The site on this actinomycete thiol-disulfide isomerase/thioredoxin poses a mixed chemical problem. Phenylalanine, leucine and cysteine side chains sit among arginines, a glutamate and polar loop backbone, so a binder has to cover greasy surface while keeping the neighbouring polar groups satisfied.

Target sequence: MRDLLERLGVEPAPATLLQFSTAFCAPCRAVRRISAEVAALLPGVRHVEVDAESHLDEVRALDIRRTPTLLILDAEGREVRRTTGVPTKPHLIAALAELLPARQPPGSG

Starting minibinder, 63 residues: GPSARRRALIPRYRYHPETNRLEMTLYDPNGEEVLLSAPGPVNDPIVREGVEYYREQRRRARQ

Co-folded model of the target and the binder:
């Protein structure tokens, strides 16, 4: 699994939005925009976009059958959610909040 | 290896009049379906660009 992720350009991160796209895909532009906005809002979230046509072996290994497809990976690189089509920003934030540790308030020290 | 990384894929298109969208399915040379892609509504310029792209790729491959 980690070798496959490395071939896709996925580096370790607390959470990863792994997007599979094709070059000429209007809904893929929407996923890109939403994923980039969410990653900017939530520290530790990375967005990686993969051209499916250039990575067919990995696409097959992950059972990616259509674009856009967005995988949410945890800190161990495990797939915890998969969506096709265009997710909403609140849906992504809620899913990522389940993966990220709650921020503790600063201590009284 | 280099021979396994880039395959010539064959696009086939389906038009969905209810949503005015074009859908593209990519097939390998053996006719197996590989990937379903949704370029988008036919009035989006990216759809025309994509159709022209795959036409040019096939034209170059058939020199």
């Amino acid at each position: 699994m980690r070798d496959l992720l490395e071939r896709l350009g996925v580096e370790p991160a607390p959470a990863t939005l792994l997007q599979f796209s094709t070059a000429f895909c209007a809904p893929c532009r929407a996923v890109r925009r939403i994923s980039a906005e969410v990653a900017a809002l939530l520290p530790g979230v990375r967005h990686v976009e993969v051209d499916a046509e250039s990575h067919l072996d990995e696409v097959r290994a992950l059972d990616i059958r259509r674009t856009p497809t967005l995988l949410i990976l945890d800190a161990e690189g495990r797939e915890v959610r998969r969506t096709t089509g265009v997710p909403t920003k609140p849906h992504l934030i809620a899913a990522l909040a389940e993966l990220l540790p709650a921020r503790q308030p600063p201590g009284s020290g | 290896g280099p021979s396994a990384r880039r395959r010539a894929l064959i696009p086939r298109y389906r038009y969905h009049p209810e949503t005015n969208r074009l859908e593209m399915t990519l097939y390998d040379p053996n006719g197996e379906e590989v990937l379903l892609s949704a370029p988008g509504p036919v009035n989006d310029p990216i759809v025309r660009e994509g159709v022209e792209y795959y036409r040019e790729q096939r034209r170059r491959a058939r020199q």

All structures and binding outcomes here are computational predictions, not measurements. Initially, the binder's third strand hydrogen-bonds to the backbone of target R65, T67 and A26, while its helix covers target F24. Each variant alters the running best, and its substitutions carry forward only where stated.

## Variant 1: position 38

A to L at position 38 replaces a third-strand alanine that just grazes target C25, A26, P27 and T67. Predicted affinity decreases. No reliable binding pose emerges, possibly because leucine needs more room than this spot offers.

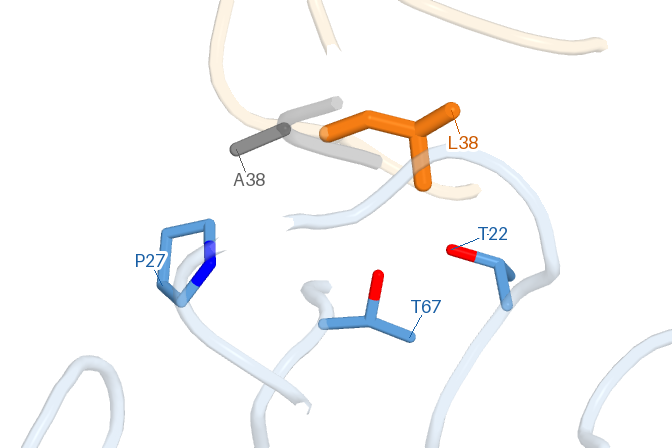
A to L at position 38, with the old side chain gray, the new one orange, and target T22, P27 and T67 blue. Only one of the repeated predictions is pictured each time, with dashes for its possible hydrogen bonds; the description keeps to bonds found in a majority of the models.

## Variant 2: position 35

L to E at position 35 changes a third-strand leucine resting against target R65, R66 and T67. This is predicted to weaken binding sharply, and the pose becomes uncertain. Nearby arginines might seem to invite an acid, but leucine's nonpolar contact probably matters more.

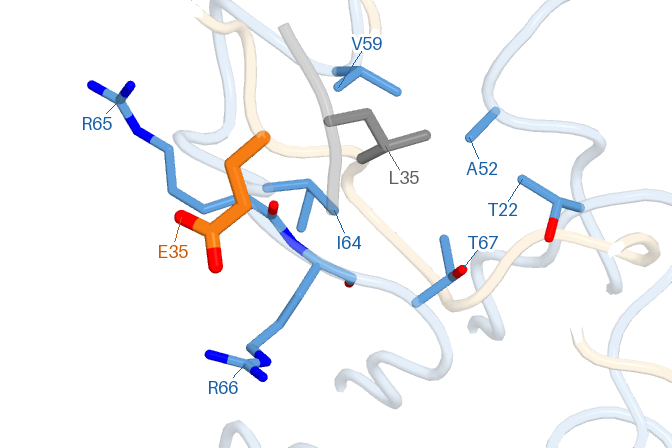
L to E at position 35, overlaid on the earlier pose, with target I64, R65, R66 and T67.

## Variant 3: positions 34 and 50

V to Y at position 34 accompanies G to I at position 50. The strand valine contacts target L56, and the helix glycine brushes target F24. Predicted affinity falls steeply, leaving no dependable pose. Either larger side chain could cause crowding.

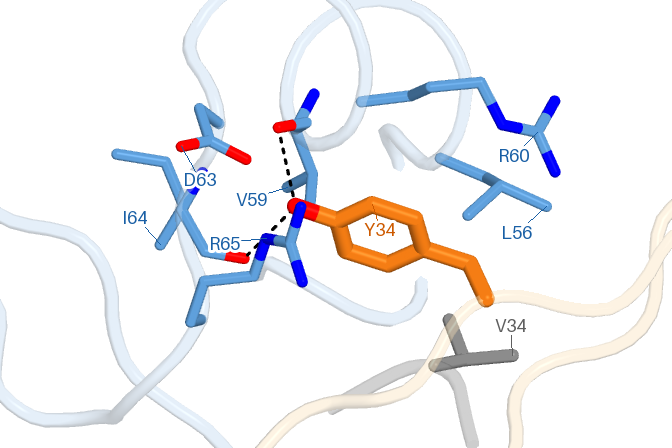
V to Y at position 34, near target L56, V59 and I64.

## Variant 4: position 50

G to F at position 50 puts a ring where glycine skims target F24. The substitution is predicted to diminish binding. The complex cannot be modelled reliably, but the helix may lie too close to F24 to admit another ring.

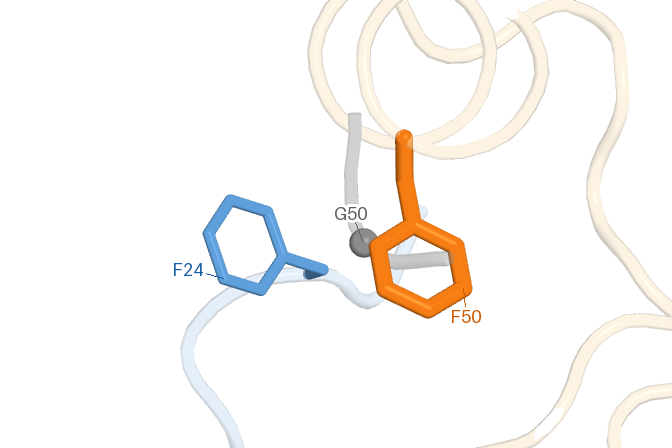
G to F at position 50, overlaid on the earlier pose, beside target F24.

## Variant 5: position 39

P to I at position 39 replaces a third-strand proline whose backbone hydrogen-bonds to that of target A26. Predicted affinity increases, and this becomes the running best. The bond persists, and binder A38 gains a backbone hydrogen bond with target T67. Removing proline's constraint plausibly lets the strand align better.

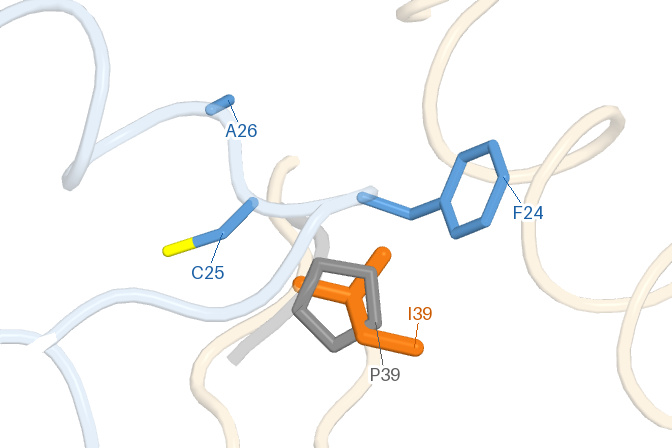
P to I at position 39, with target F24, C25 and A26.

## Variant 6: position 37

S to R at position 37 changes a third-strand serine hydrogen-bonded to target T22 and T67. Binding is predicted to weaken greatly, with no convincing pose. A small hydroxyl probably fits between these threonines more easily than a long, charged side chain.

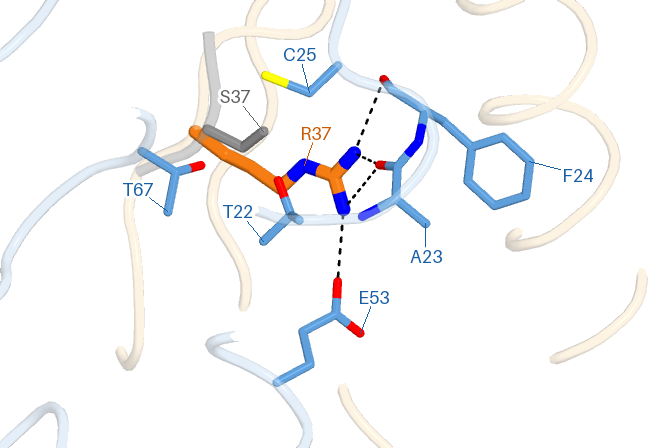
S to R at position 37, with target T22, F24, E53 and T67.

## Variant 7: position 44

D to I at position 44 replaces a loop aspartate salt-bridged to target R29. Predicted affinity decreases. Isoleucine finds no lasting partner, and binder I46 loses its packing against target C25, A26 and R29. The charge pair may therefore hold the neighbouring helix in place.

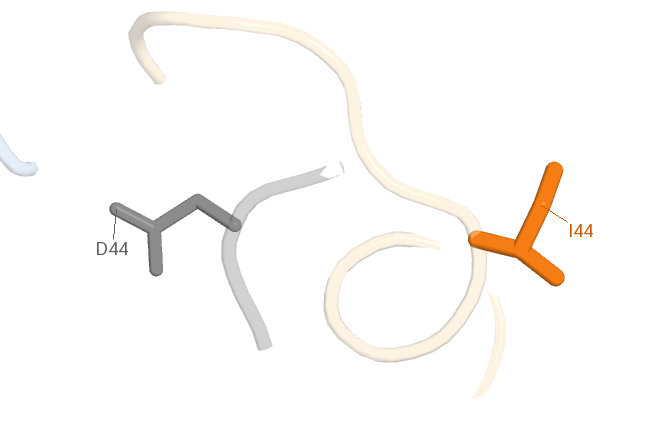
D to I at position 44, with the old binder overlaid on the new pose and no target residue near enough to draw.

## Variant 8: positions 16 and 37

H to F at position 16, a first-strand site without steady target contact, joins S to R at position 37, where serine bonds to target T22 and T67. The pair is predicted to diminish binding. Binder R37 hydrogen-bonds to target T22 and the backbone of A23 and F24, and forms a salt bridge with target E53. These contacts apparently do not repay the added bulk or the missing T67 bond.

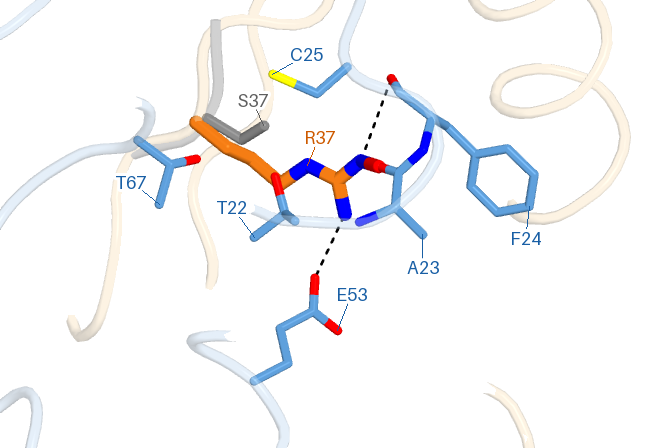
S to R at position 37, among target T22, A23, F24 and E53.

## Variant 9: positions 4 and 50

A to S at position 4 alters a loop residue with no regular target partner, while G to A at position 50 adds a methyl where glycine grazes target F24. Predicted affinity is essentially unchanged, so neither is kept. Binder A50 now rests on F24, but binder I46 loses contact with target R29, perhaps offsetting the gain.

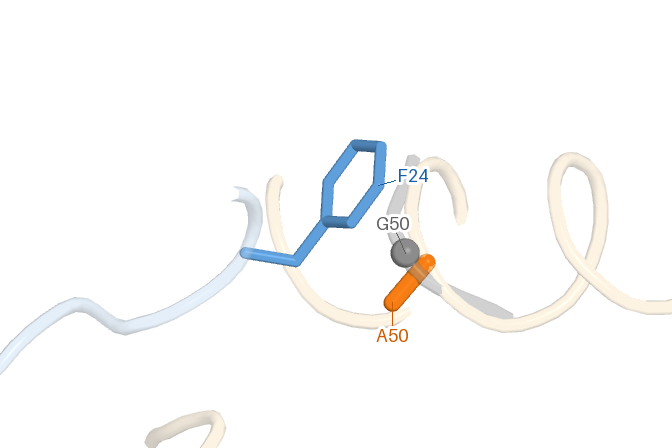
G to A at position 50, beside target F24.

## Variant 10: positions 37 and 41

S to R at position 37 comes with P to D at position 41, both on the third strand. The serine bonds to target T22 and T67, and the proline lightly touches target A26. Predicted affinity drops sharply, and no trustworthy pose remains. Arginine is the likely liability given variant 6, though aspartate may contribute.

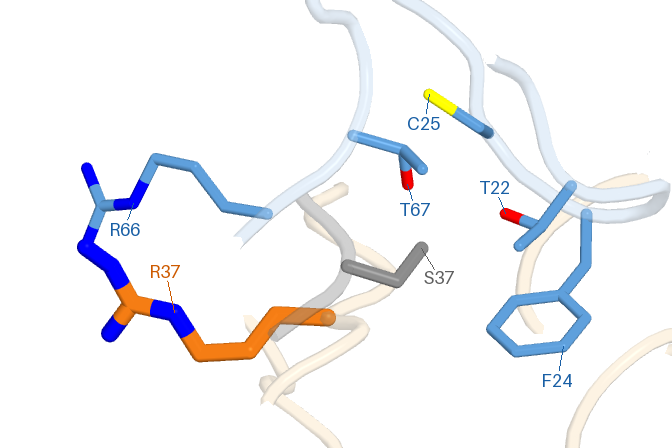
S to R at position 37, near target T22, R66 and T67.

## Variant 11: position 36

L to V at position 36 shortens a third-strand residue that lies against target R66 and pairs with the backbone of target R65 and T67. This is predicted to boost binding and is carried forward. Valine keeps those contacts, while binder L35 loses its packing with target R65. The contacts do not explain the gain, although valine's preference for strands might.

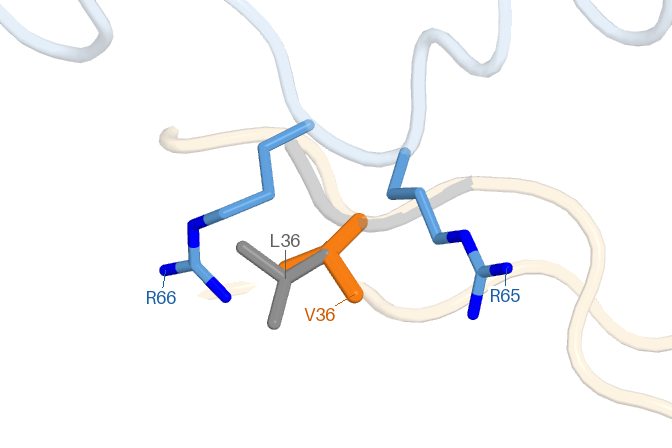
L to V at position 36, with target R65 and R66.

## Variant 12: positions 36 and 58

V to L at position 36 restores leucine alongside target R65, R66 and T67, and R to E at position 58 reverses a helix charge with no steady target contact. Predicted affinity decreases. Leucine retains valine's contacts, but the salt bridge from binder E23 to target R66 disappears. Either substitution could be responsible.

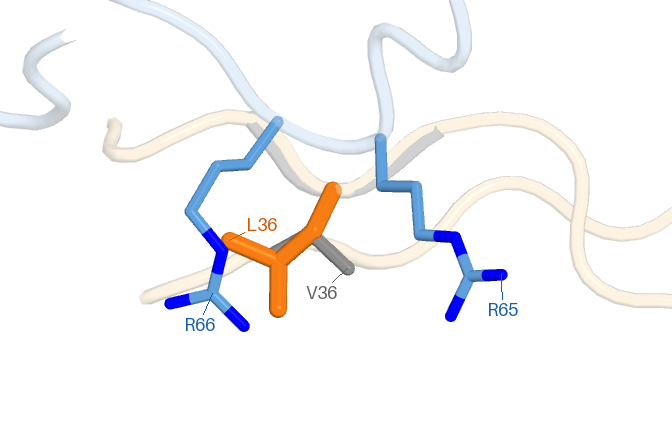
V to L at position 36, with target R65 and R66.

## Variant 13: position 37

S to R at position 37, now beside binder V36, again replaces the hydroxyl next to target T22 and T67. It is predicted to diminish binding severely. The pose is unresolved, suggesting that a smaller neighbour makes arginine no easier to accommodate.

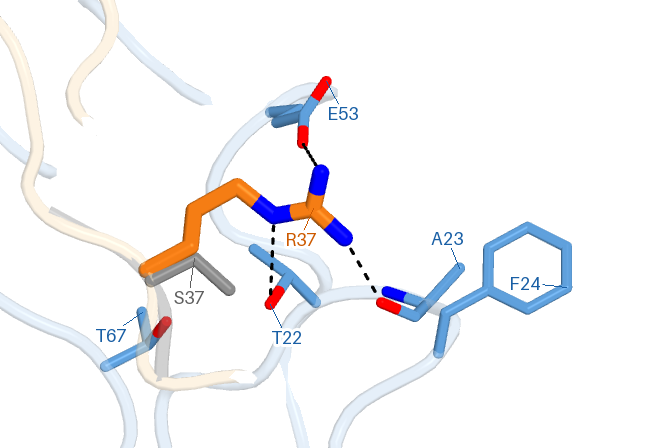
S to R at position 37, with target T22, A23, F24 and T67.

## Variant 14: positions 50 and 53

G to A at position 50 is paired with Y to R at position 53. On this helix face, glycine skims target F24 and tyrosine leans on it. Together they are predicted to strengthen binding, and both enter the running best.

Both new side chains pack against F24, arginine presumably using its methylenes or flat charged group. Binder L9 gains contact with target L56, and binder L35 with target I64 and R65. Meanwhile, binder V34 loosens from target L56, and binder Y54 lets go of target E53. The interface seems to resettle, and neither substitution can take sole credit.

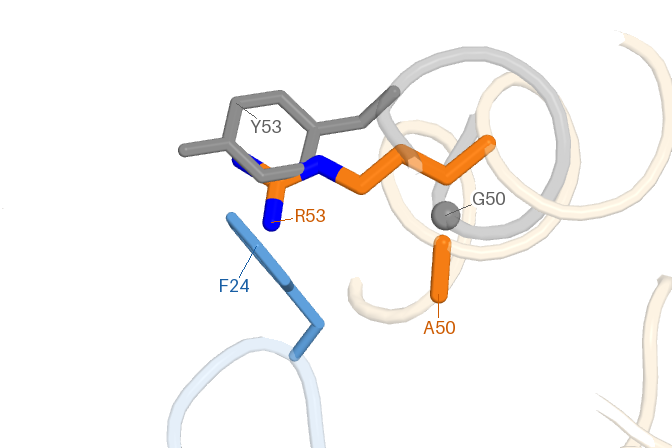
Y to R at position 53 and G to A at position 50 beside target F24, with the old binder overlaid on the new pose.

## Variant 15: position 36

V to L at position 36, this time alone, changes the residue paired with target R65 and T67 and resting on R66. Predicted affinity holds about level, so valine stays. Leucine keeps those contacts, while binder E23 again loses its bridge to R66. Valine's advantage thus appears to depend on context, and that bridge seems dispensable here.

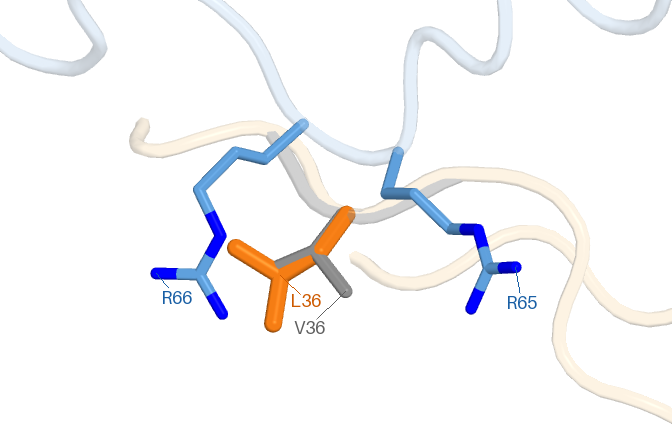
V to L at position 36, next to target R65 and R66.

## Variant 16: positions 23 and 53

E to D at position 23 shortens the second-strand acid bridging to target R66, and R to Q at position 53 replaces the arginine on target F24. Binding is predicted to weaken. Neither new residue holds a target contact, and packing is lost between binder L35, I39 and I46 and target I64, F24 and C25, respectively. Shorter reach at either position could explain this.

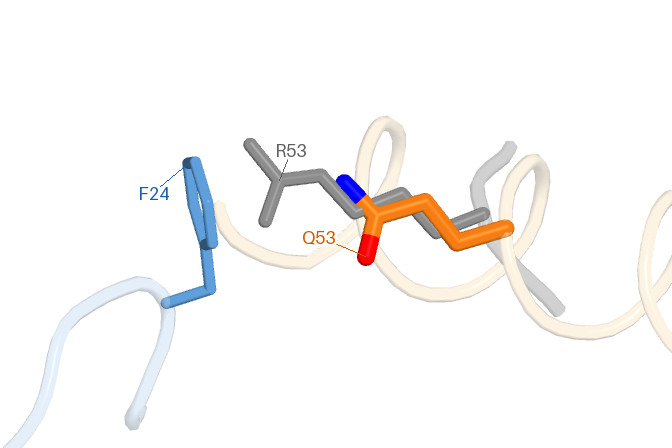
R to Q at position 53, with target F24.

## Variant 17: positions 34 and 53

V to S at position 34 changes a valine now only brushing target L56 and I64, while R to K at position 53 swaps the arginine covering target F24. Predicted affinity decreases dramatically, and the binder has no reliable placement. Lysine preserves the charge, so arginine's shape, valine's nonpolar, strand-forming character, or both may matter.

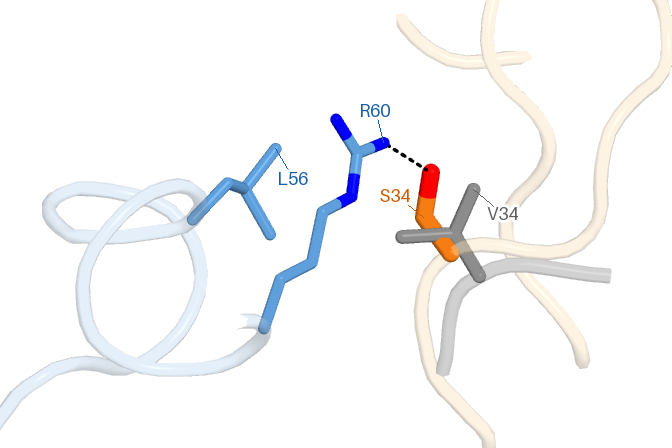
V to S at position 34, near target L56 and R60.

## What the predictions favor

The best design is variant 14, with far stronger predicted binding than the start and a confidently modelled interface. It carries L to V at position 36, P to I at position 39, G to A at position 50 and Y to R at position 53.

Final sequence: GPSARRRALIPRYRYHPETNRLEMTLYDPNGEEVLVSAIGPVNDPIVREAVERYREQRRRARQ

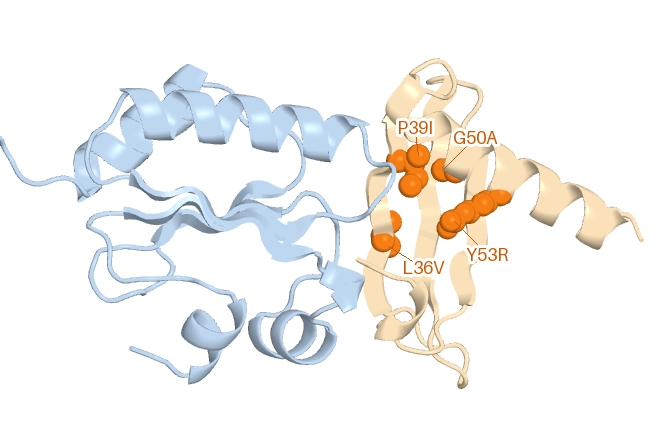
The final complex, with the target pale blue, the binder pale orange and side chains that differ from the start as orange spheres.

The predictions favor a binder strand whose backbone, at positions 36, 38 and 39, pairs with target R65, T67 and A26. Along it, they prefer nonpolar L35, valine or sometimes leucine at 36, small S37 and A38, and isoleucine over proline at 39.

On the binder helix, E49, A50 and R53 surround target F24, with the latter two favored as a pair, while nonpolar I46 covers target C25, A26 and R29. Binder D44, E23 and R6 meet opposite charges on target R29, R66 and E53, respectively, and the acid at 44 has the clearest support.

By these predictions, the things to avoid in the binder are arginine at 37, bulky residues at 38 or 50, an acid at 35, and a hydrophobic replacement for D44.